The target is Sperm-associated antigen 7.

Target sequence: GSSGSSGQKVEFRKRMEKEVSDFIQDSGQIKKKFQPMNKIERSILHDVVEVAGLTSFSFGEDDDCRYVMIFKKEFAPSDEELDSYRRGSGPSSG

Starting minibinder sequence: GAEEAEARLSPGDREYRAELRRRFLLINANNLRKAGVLSERDFRRFRRLLNRVESPALMFRLMREFKRAKSPREAAAAIRRAMRMIRAAQ

Predicted starting complex, target first:
């Protein structure tokens, strides 16, 4: 069979489900930044995050650089913080 | 809104999402138990009741109610309300 596209989406979704599950279980994590992804991958991740009851946003100007950040509901980003992510500077951990 | 978007999904998609919501709700409830905000008994009751939910629409509403909580105490209260919602639907 040559249905690799559908299988790749299913495998990616399962990976995101695990990562989101791990994120929720780790009470020490408040937010998580994912590596840049294509539009299909970002859509899958946003869906998993929405299903999980968490908050997510996409950042970056170009599709090649766009990435997703997810947040626990108690720590959703402020408008100022969102603006900094959109400009590409993002909040620094250091 | 969100209810309308959920309704447009295929039955298979809704069932799949319901299973994810069940898993995520249980993980969250377990965290509340570990934090001491939800009792062991309430956690076990919630798990038992939640595992019997077959309606994707109910599962969606349970997660939506839980999502509105802004503190661990509110989240535990949402779990207790969720149990009442499940019992009412049986």
């Amino acid at each position: 069979g040559s249905s690799g596209s559908s299988g790749q989406k299913v495998e990616f979704r399962k990976r995101m489900e695990k990562e989101v599950s791990d994120f929720i279980q780790d009470s020490g994590q408040i937010k998580k930044k994912f590596q840049p992804m294509n539009k299909i991958e970002r859509s899958i991740l946003h869906d998993v995050v929405e299903v999980a009851g968490l908050t997510s946003f996409s950042f970056g100007e170009d599709d090649d650089c766009r990435y997703v950040m997810i947040f626990k509901k108690e720590f959703a980003p402020s408008d100022e913080e969102l603006d900094s992510y959109r400009r590409g500077s993002g909040p620094s951990s250091g | 809104g969100a209810e309308e978007a959920e309704a447009r999904l295929s039955p298979g998609d809704r069932e799949y999402r319901a299973e994810l919501r069940r898993r995520f709700l249980l993980i969250n409830a377990n965290n509340l138990r570990k934090a001491g905000v939800l009792s062991e008994r309430d956690f076990r009751r919630f798990r038992r009741l939640l595992n019997r939910v077959e309606s994707p629409a109910l599962m969606f509403r349970l997660m939506r109610e839980f999502k509105r909580a802004k503190s661990p105490r509110e989240a535990a209260a949402a779990i207790r309300r969720a149990m009442r919602m499940i019992r009412a639907a049986q």

Every structure and every effect on binding reported here comes from computation rather than experiment.

Trial 1 makes P11A and N28D in the binder, giving a likely better binder than the starting design. Both positions lie in helix 2. Residue 11 has no lasting contact with the target as either proline or alanine, and Asp28 only grazes the target's Ile24, as Asn28 does. The contacts do not explain the gain, though alanine may suit the helix better than proline. Both mutations carry forward into the parent sequence, the best design so far, on which each new trial builds.

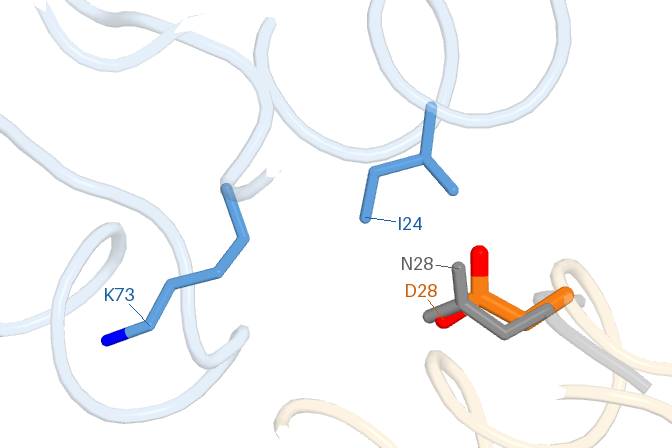
N28D with target Ile24 and Lys73, showing the old side chain in gray, the new one in orange and target residues in blue. Only one of the repeated predictions is pictured each time, with dashes for its possible hydrogen bonds; the discussion ignores those that don't recur across predictions.

Trial 2 pairs R17S with K34E, which according to the structural model greatly decreases binding. Arg17, in binder helix 2, forms salt bridges with the target's Asp47 and Glu50 and rests against Val51. The short, neutral serine loses those bridges and only brushes target Arg13 and Val51. Glu34 gives up the faint contact of Lys34 with target Gln25, and the binder's Asn31 also slips off Gln25. The lost charge pairs are a plausible cause, but the two mutations are not separated. Neither is kept.

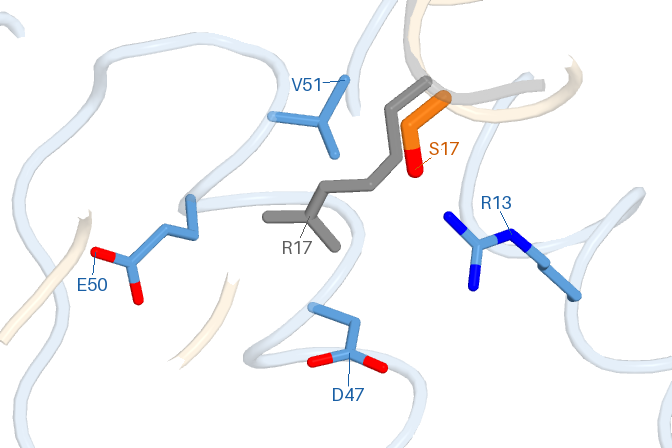
R17S with target Arg13, Asp47, Glu50 and Val51.

Trial 3 combines R17S with N31E and is predicted to leave a much poorer binder than the parent sequence. The variant cannot be placed reliably on the target, so only the old contacts are informative. Besides removing the Arg17 salt bridges, it replaces Asn31, which hydrogen bonds to the backbone of target Ile24 and touches Gln25. Glutamate is longer and lacks the amide hydrogen-bond donor, so either substitution could be costly. Both are dropped.

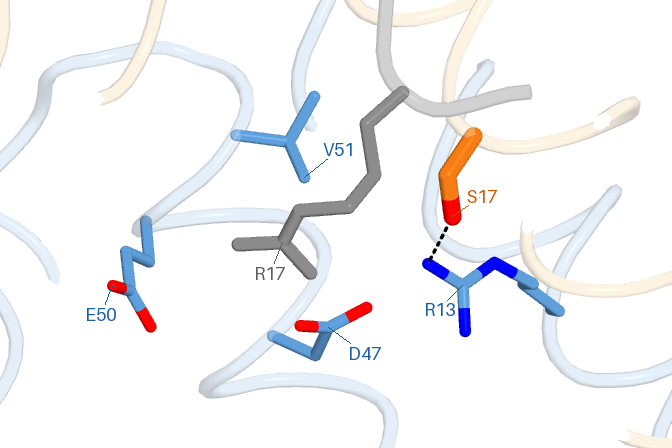
R17S with target Arg13, Asp47, Glu50 and Val51.

In trial 4, the R17M variant is likely to bind far less avidly than the parent sequence. No dependable complex emerges. Methionine is long and could in principle still cover target Val51, but it has no charge to offer Asp47 and Glu50. This single mutation suggests that nonpolar reach is not enough beside these acidic residues. Arg17 stays.

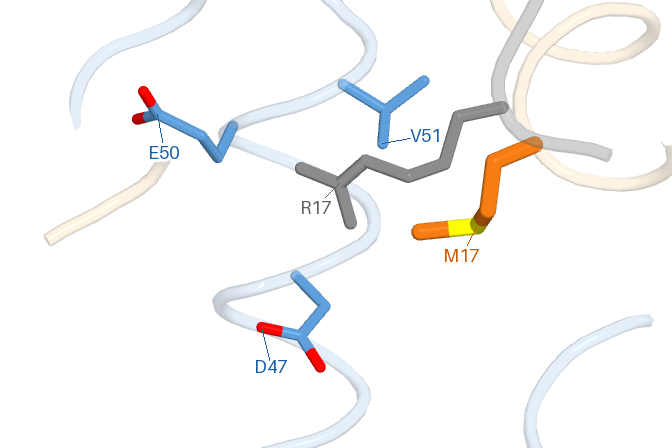
R17M with target Asp47, Glu50 and Val51.

Trial 5 introduces R21P and M63I, and the predicted bond with the target is much weaker than in the parent sequence. The variant's position is uncertain. In the parent, Arg21 of helix 2 lies against target Val51, and Met63 of helix 4 against Ala52. Proline may distort helix 2, while the branched isoleucine may not follow the path of a flexible methionine. The loss cannot be assigned to either, and both are discarded.

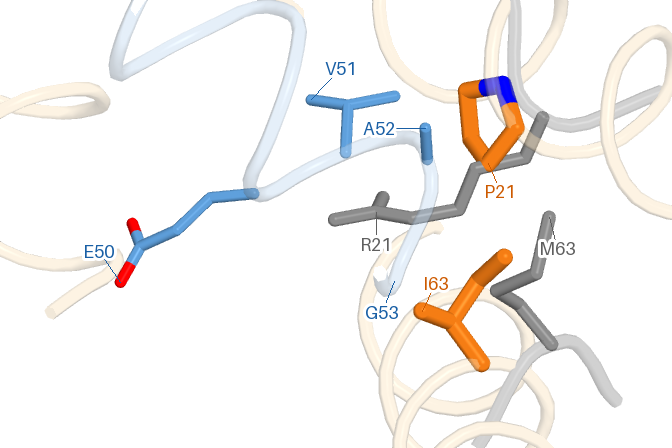
M63I and R21P with target Glu50, Val51, Ala52 and Gly53.

Trial 6 puts L20R in the binder, likely making it far poorer than the parent sequence. Leu20, in helix 2, fits against the target's Glu17 and Val51, spanning two target helices. Arginine might seem a partner for Glu17, yet the variant finds no well-defined binding position. A long, charged side chain probably fits badly where leucine covers the nonpolar Val51. Leu20 is retained.

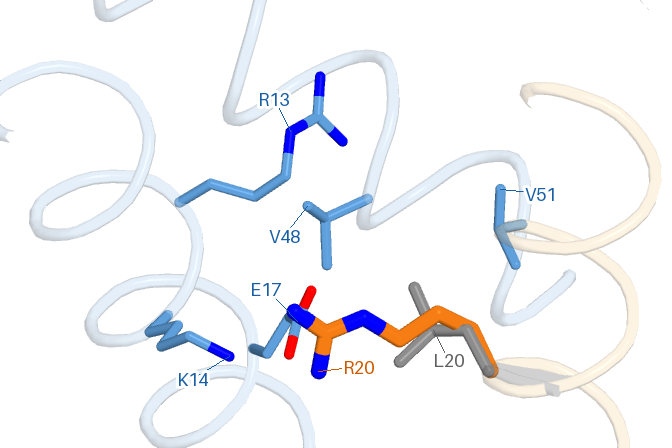
L20R laid onto the earlier design's pose, with target Arg13, Lys14, Glu17, Val48 and Val51.

Trial 7 tests N31I, which according to the structural model sharply decreases binding. Ile31 still sits against target Ile24 and Gln25, but its hydrocarbon side chain cannot make the hydrogen bond from Asn31 to the Ile24 backbone. The inference is that this polar link is worth more than added nonpolar contact. Asn31 remains.

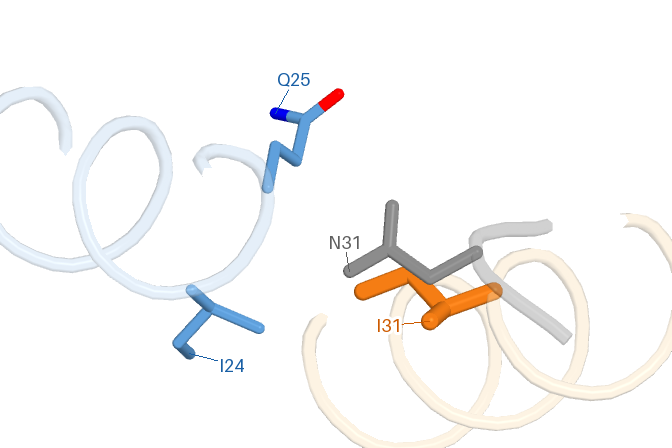
N31I with target Ile24 and Gln25.

In trial 8, I27H with M63A is predicted to leave a far poorer binder than the parent sequence. The model cannot settle on a bound arrangement. Ile27, in binder helix 2, normally lies along target Ser21, Ile24 and Gln25, and histidine puts a flat, polar ring in its place. Alanine at 63 removes most of the side chain that meets target Ala52. Either change could erode the nonpolar fit, and neither goes forward.

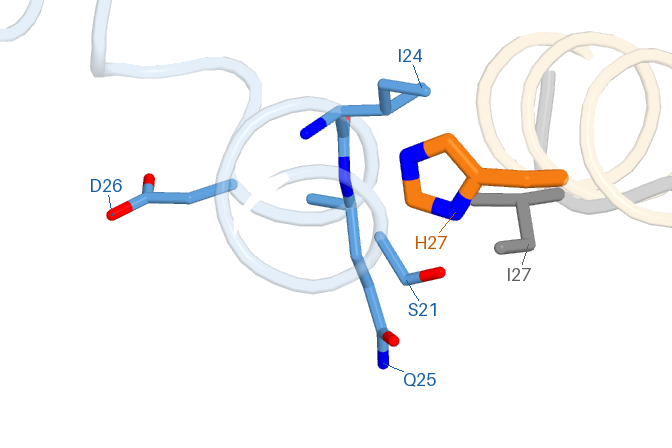
I27H laid onto the earlier design's pose, with target Ser21, Ile24, Gln25 and Asp26.

In trial 9, the F24L variant is likely to bind much less avidly than the parent sequence. The binder's Phe24, in helix 2, nestles among target Val20, Ser21, Ile24, Val48, Val51 and Ala52, a largely hydrophobic patch between two helices. Leucine keeps Ser21, Ile24 and Ala52 but no longer reaches the valines. Hydrophobicity alone appears insufficient, with the breadth of the aromatic ring needed to fill the site. Phe24 stays.

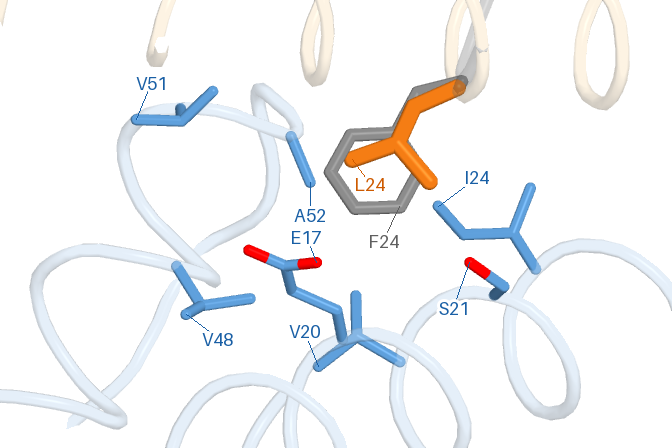
F24L with target Val20, Ser21, Ile24, Val48, Val51 and Ala52.

Trial 10 makes D28A and K67Y, and the computed bond with the target is far weaker than in the parent sequence. Residue 28 skims target Ile24 either way. In helix 4, Tyr67 keeps the contact of Lys67 with target Gly53 and adds Lys73, while the binder's Tyr16 loses touch with target Arg13. These small shifts do not clearly explain so large a drop, although losing a positive charge near target Glu50 might contribute. Both mutations are set aside.

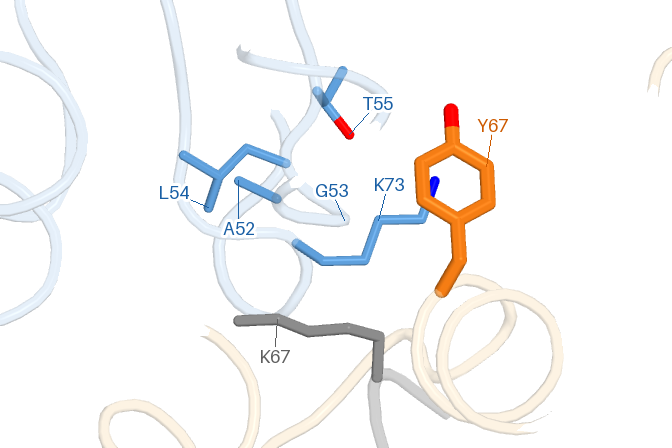
K67Y with target Ala52, Gly53, Leu54, Thr55 and Lys73.

Trial 11 places L20N in the binder, giving a likely much poorer binder than the parent sequence. The variant has no trustworthy placement. Asparagine is close to leucine in shape, but its polar amide would face target Val51 and the stem of Glu17. Together with L20R, this suggests that the position needs a nonpolar side chain. The parent is unchanged.

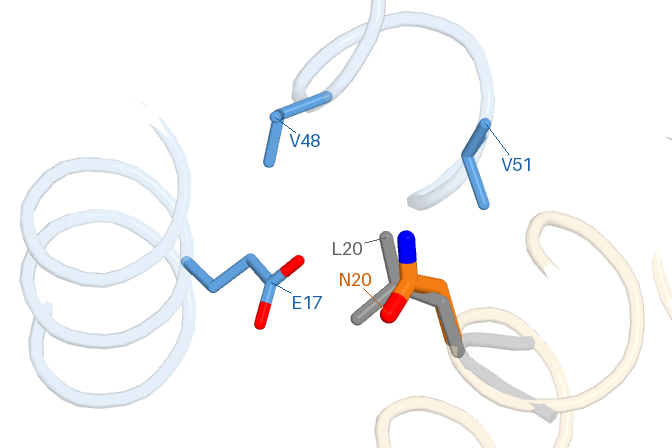
L20N laid onto the earlier design's pose, with target Glu17, Val48 and Val51.

Trial 12 tries L20F, which according to the structural model decreases binding by a wide margin. Again no reliable complex forms. Phenylalanine is hydrophobic, but its rigid ring is bulkier than leucine and may not fit between target Glu17 and Val51. Position 20 therefore seems to select for size and shape as well as nonpolar character. Leu20 stays.

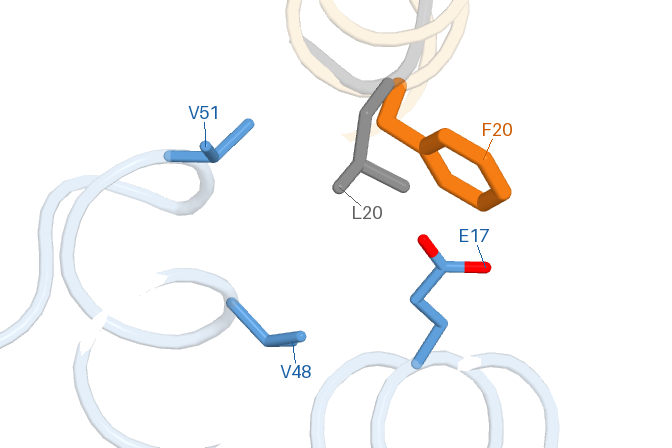
L20F with target Glu17, Val48 and Val51.

In trial 13, R21K with A75S is predicted to leave a better binder than the parent sequence. Lys21 keeps the contact of Arg21 with target Val51 and adds a hydrogen bond to its backbone. In helix 5, Ala75 has no persistent target contact, whereas the Ser75 hydroxyl hydrogen bonds to Lys73 in a target loop. That lysine also gains contact with the binder's Phe66 and a hydrogen bond to the backbone of binder Ala69. This trial alone cannot divide the credit, and both mutations enter the parent sequence.

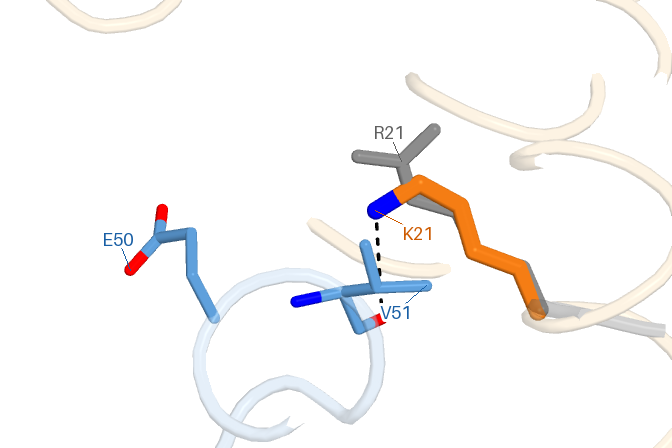
R21K with target Glu50 and Val51.

In trial 14, the variant with R17N and K21Y is likely to bind far less avidly than the parent sequence. Asn17 escapes the like charge of target Arg13 but loses the salt bridge to Asp47, and only glances off Arg13 and Val51. Tyr21 still meets Val51, without the backbone hydrogen bond. The salt bridge between binder Arg23 and target Glu17 also disappears. The result fits a need for positive charge at 17, though K21Y may share the cost. Neither is kept.

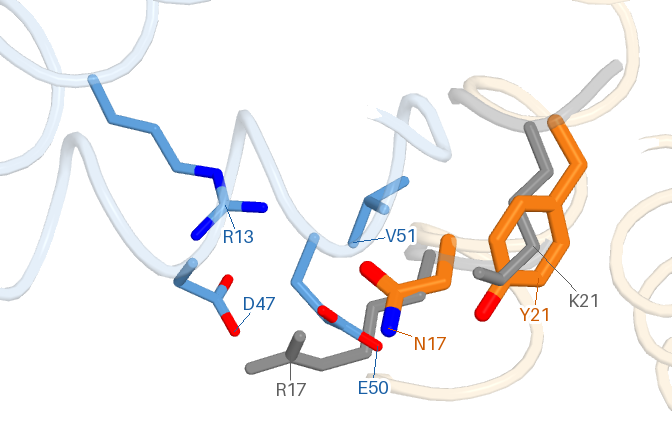
R17N and K21Y with target Arg13, Asp47, Glu50 and Val51.

Trial 15 makes K21Q and K70A, and the modelled bond with the target is much weaker than in the parent sequence. Gln21 preserves both the contact with target Val51 and the hydrogen bond to its backbone. Lys70, in a binder loop, lightly touches target Lys73 and Glu74, while Ala70 brushes only Glu74. The contacts do little to explain the drop. Each mutation removes a positive charge near a target glutamate, Glu50 or Glu74, which may weaken longer-range attraction. Both are dropped.

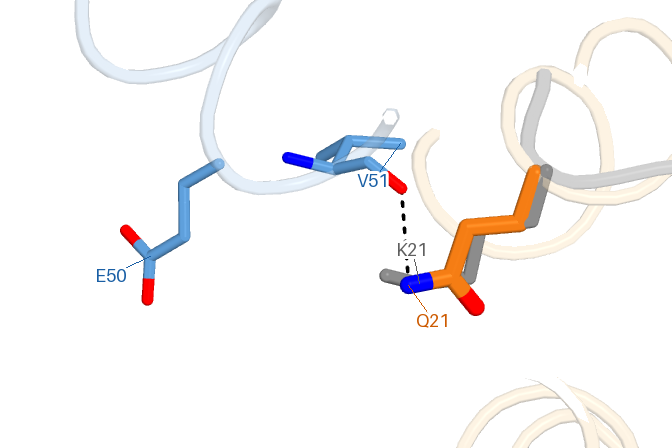
K21Q with target Glu50 and Val51.

Trial 16 puts L20H and M63F in the binder, likely making it far poorer than the parent sequence. Its placement is unresolved. Histidine brings both polarity and a ring to the leucine site between target Glu17 and Val51. Phenylalanine may be too rigid where Met63 lies over target Ala52 and Gly53. Earlier results at position 20 suggest that L20H could suffice for the loss, leaving the effect of M63F unknown. Neither carries forward.

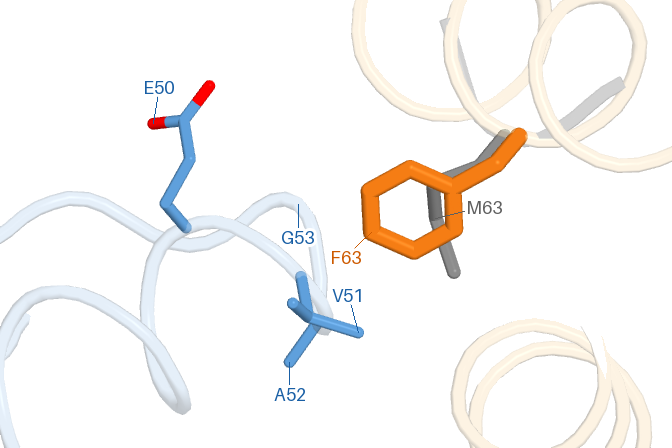
M63F laid onto the earlier design's pose, with target Glu50, Val51, Ala52 and Gly53.

Trial 17 tests K21R, which according to the structural model increases binding. The restored arginine rests on target Val51 without the backbone hydrogen bond, and the salt bridge from binder Arg23 to target Glu17 is lost, so the contacts do not account for the gain. The mutation is kept. The sequence now differs from the trial 1 design only by A75S, which points to the serine as the helpful change in trial 13.

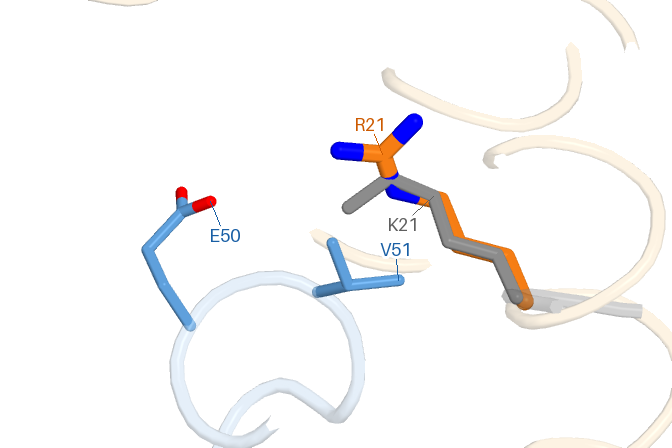
K21R with target Glu50 and Val51.

The best design overall comes from trial 17 and carries P11A, N28D and A75S. It is predicted to bind far better than the starting design, with a confidently modelled interface.

Final sequence: GAEEAEARLSAGDREYRAELRRRFLLIDANNLRKAGVLSERDFRRFRRLLNRVESPALMFRLMREFKRAKSPRESAAAIRRAMRMIRAAQ

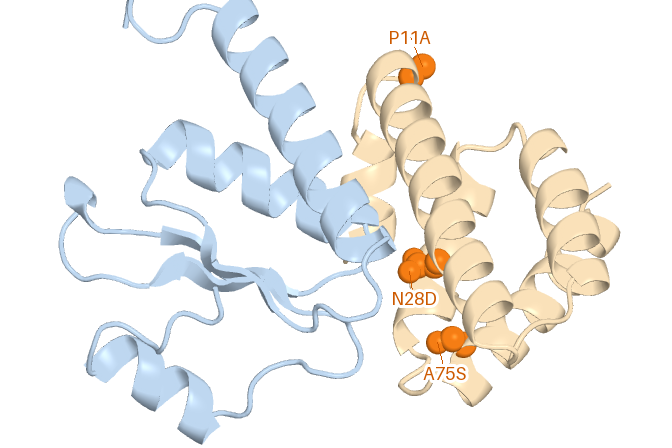
The whole final complex, with the target in pale blue, the binder in pale orange and side chains that differ from the start as orange spheres.

The predictions favor a binder whose helix 2 presents a closely fitted nonpolar face. Position 24 needs the broad ring of phenylalanine for the patch around target Val20, Ile24, Val51 and Ala52, and position 20 needs the compact leucine against Glu17 and Val51. Binder Tyr16 and Ile27 extend this face along the target helix, and Met63 covers Ala52 and Gly53, though none of these is tested alone.

Around that core, the predictions favor specific polar partners: Arg17 for target Asp47 and Glu50, Asn31 for the backbone of target Ile24, and Ser75 for target Lys73, which binder Phe66 and Ala69 also engage. At position 21, arginine is preferred to lysine. The changes to avoid are a neutral residue at 17, a polar or bulkier one at 20, a smaller one at 24 and a nonpolar one at 31. Removing the positive charge at 21, 67 or 70 also looks risky, although that evidence comes only from paired mutations.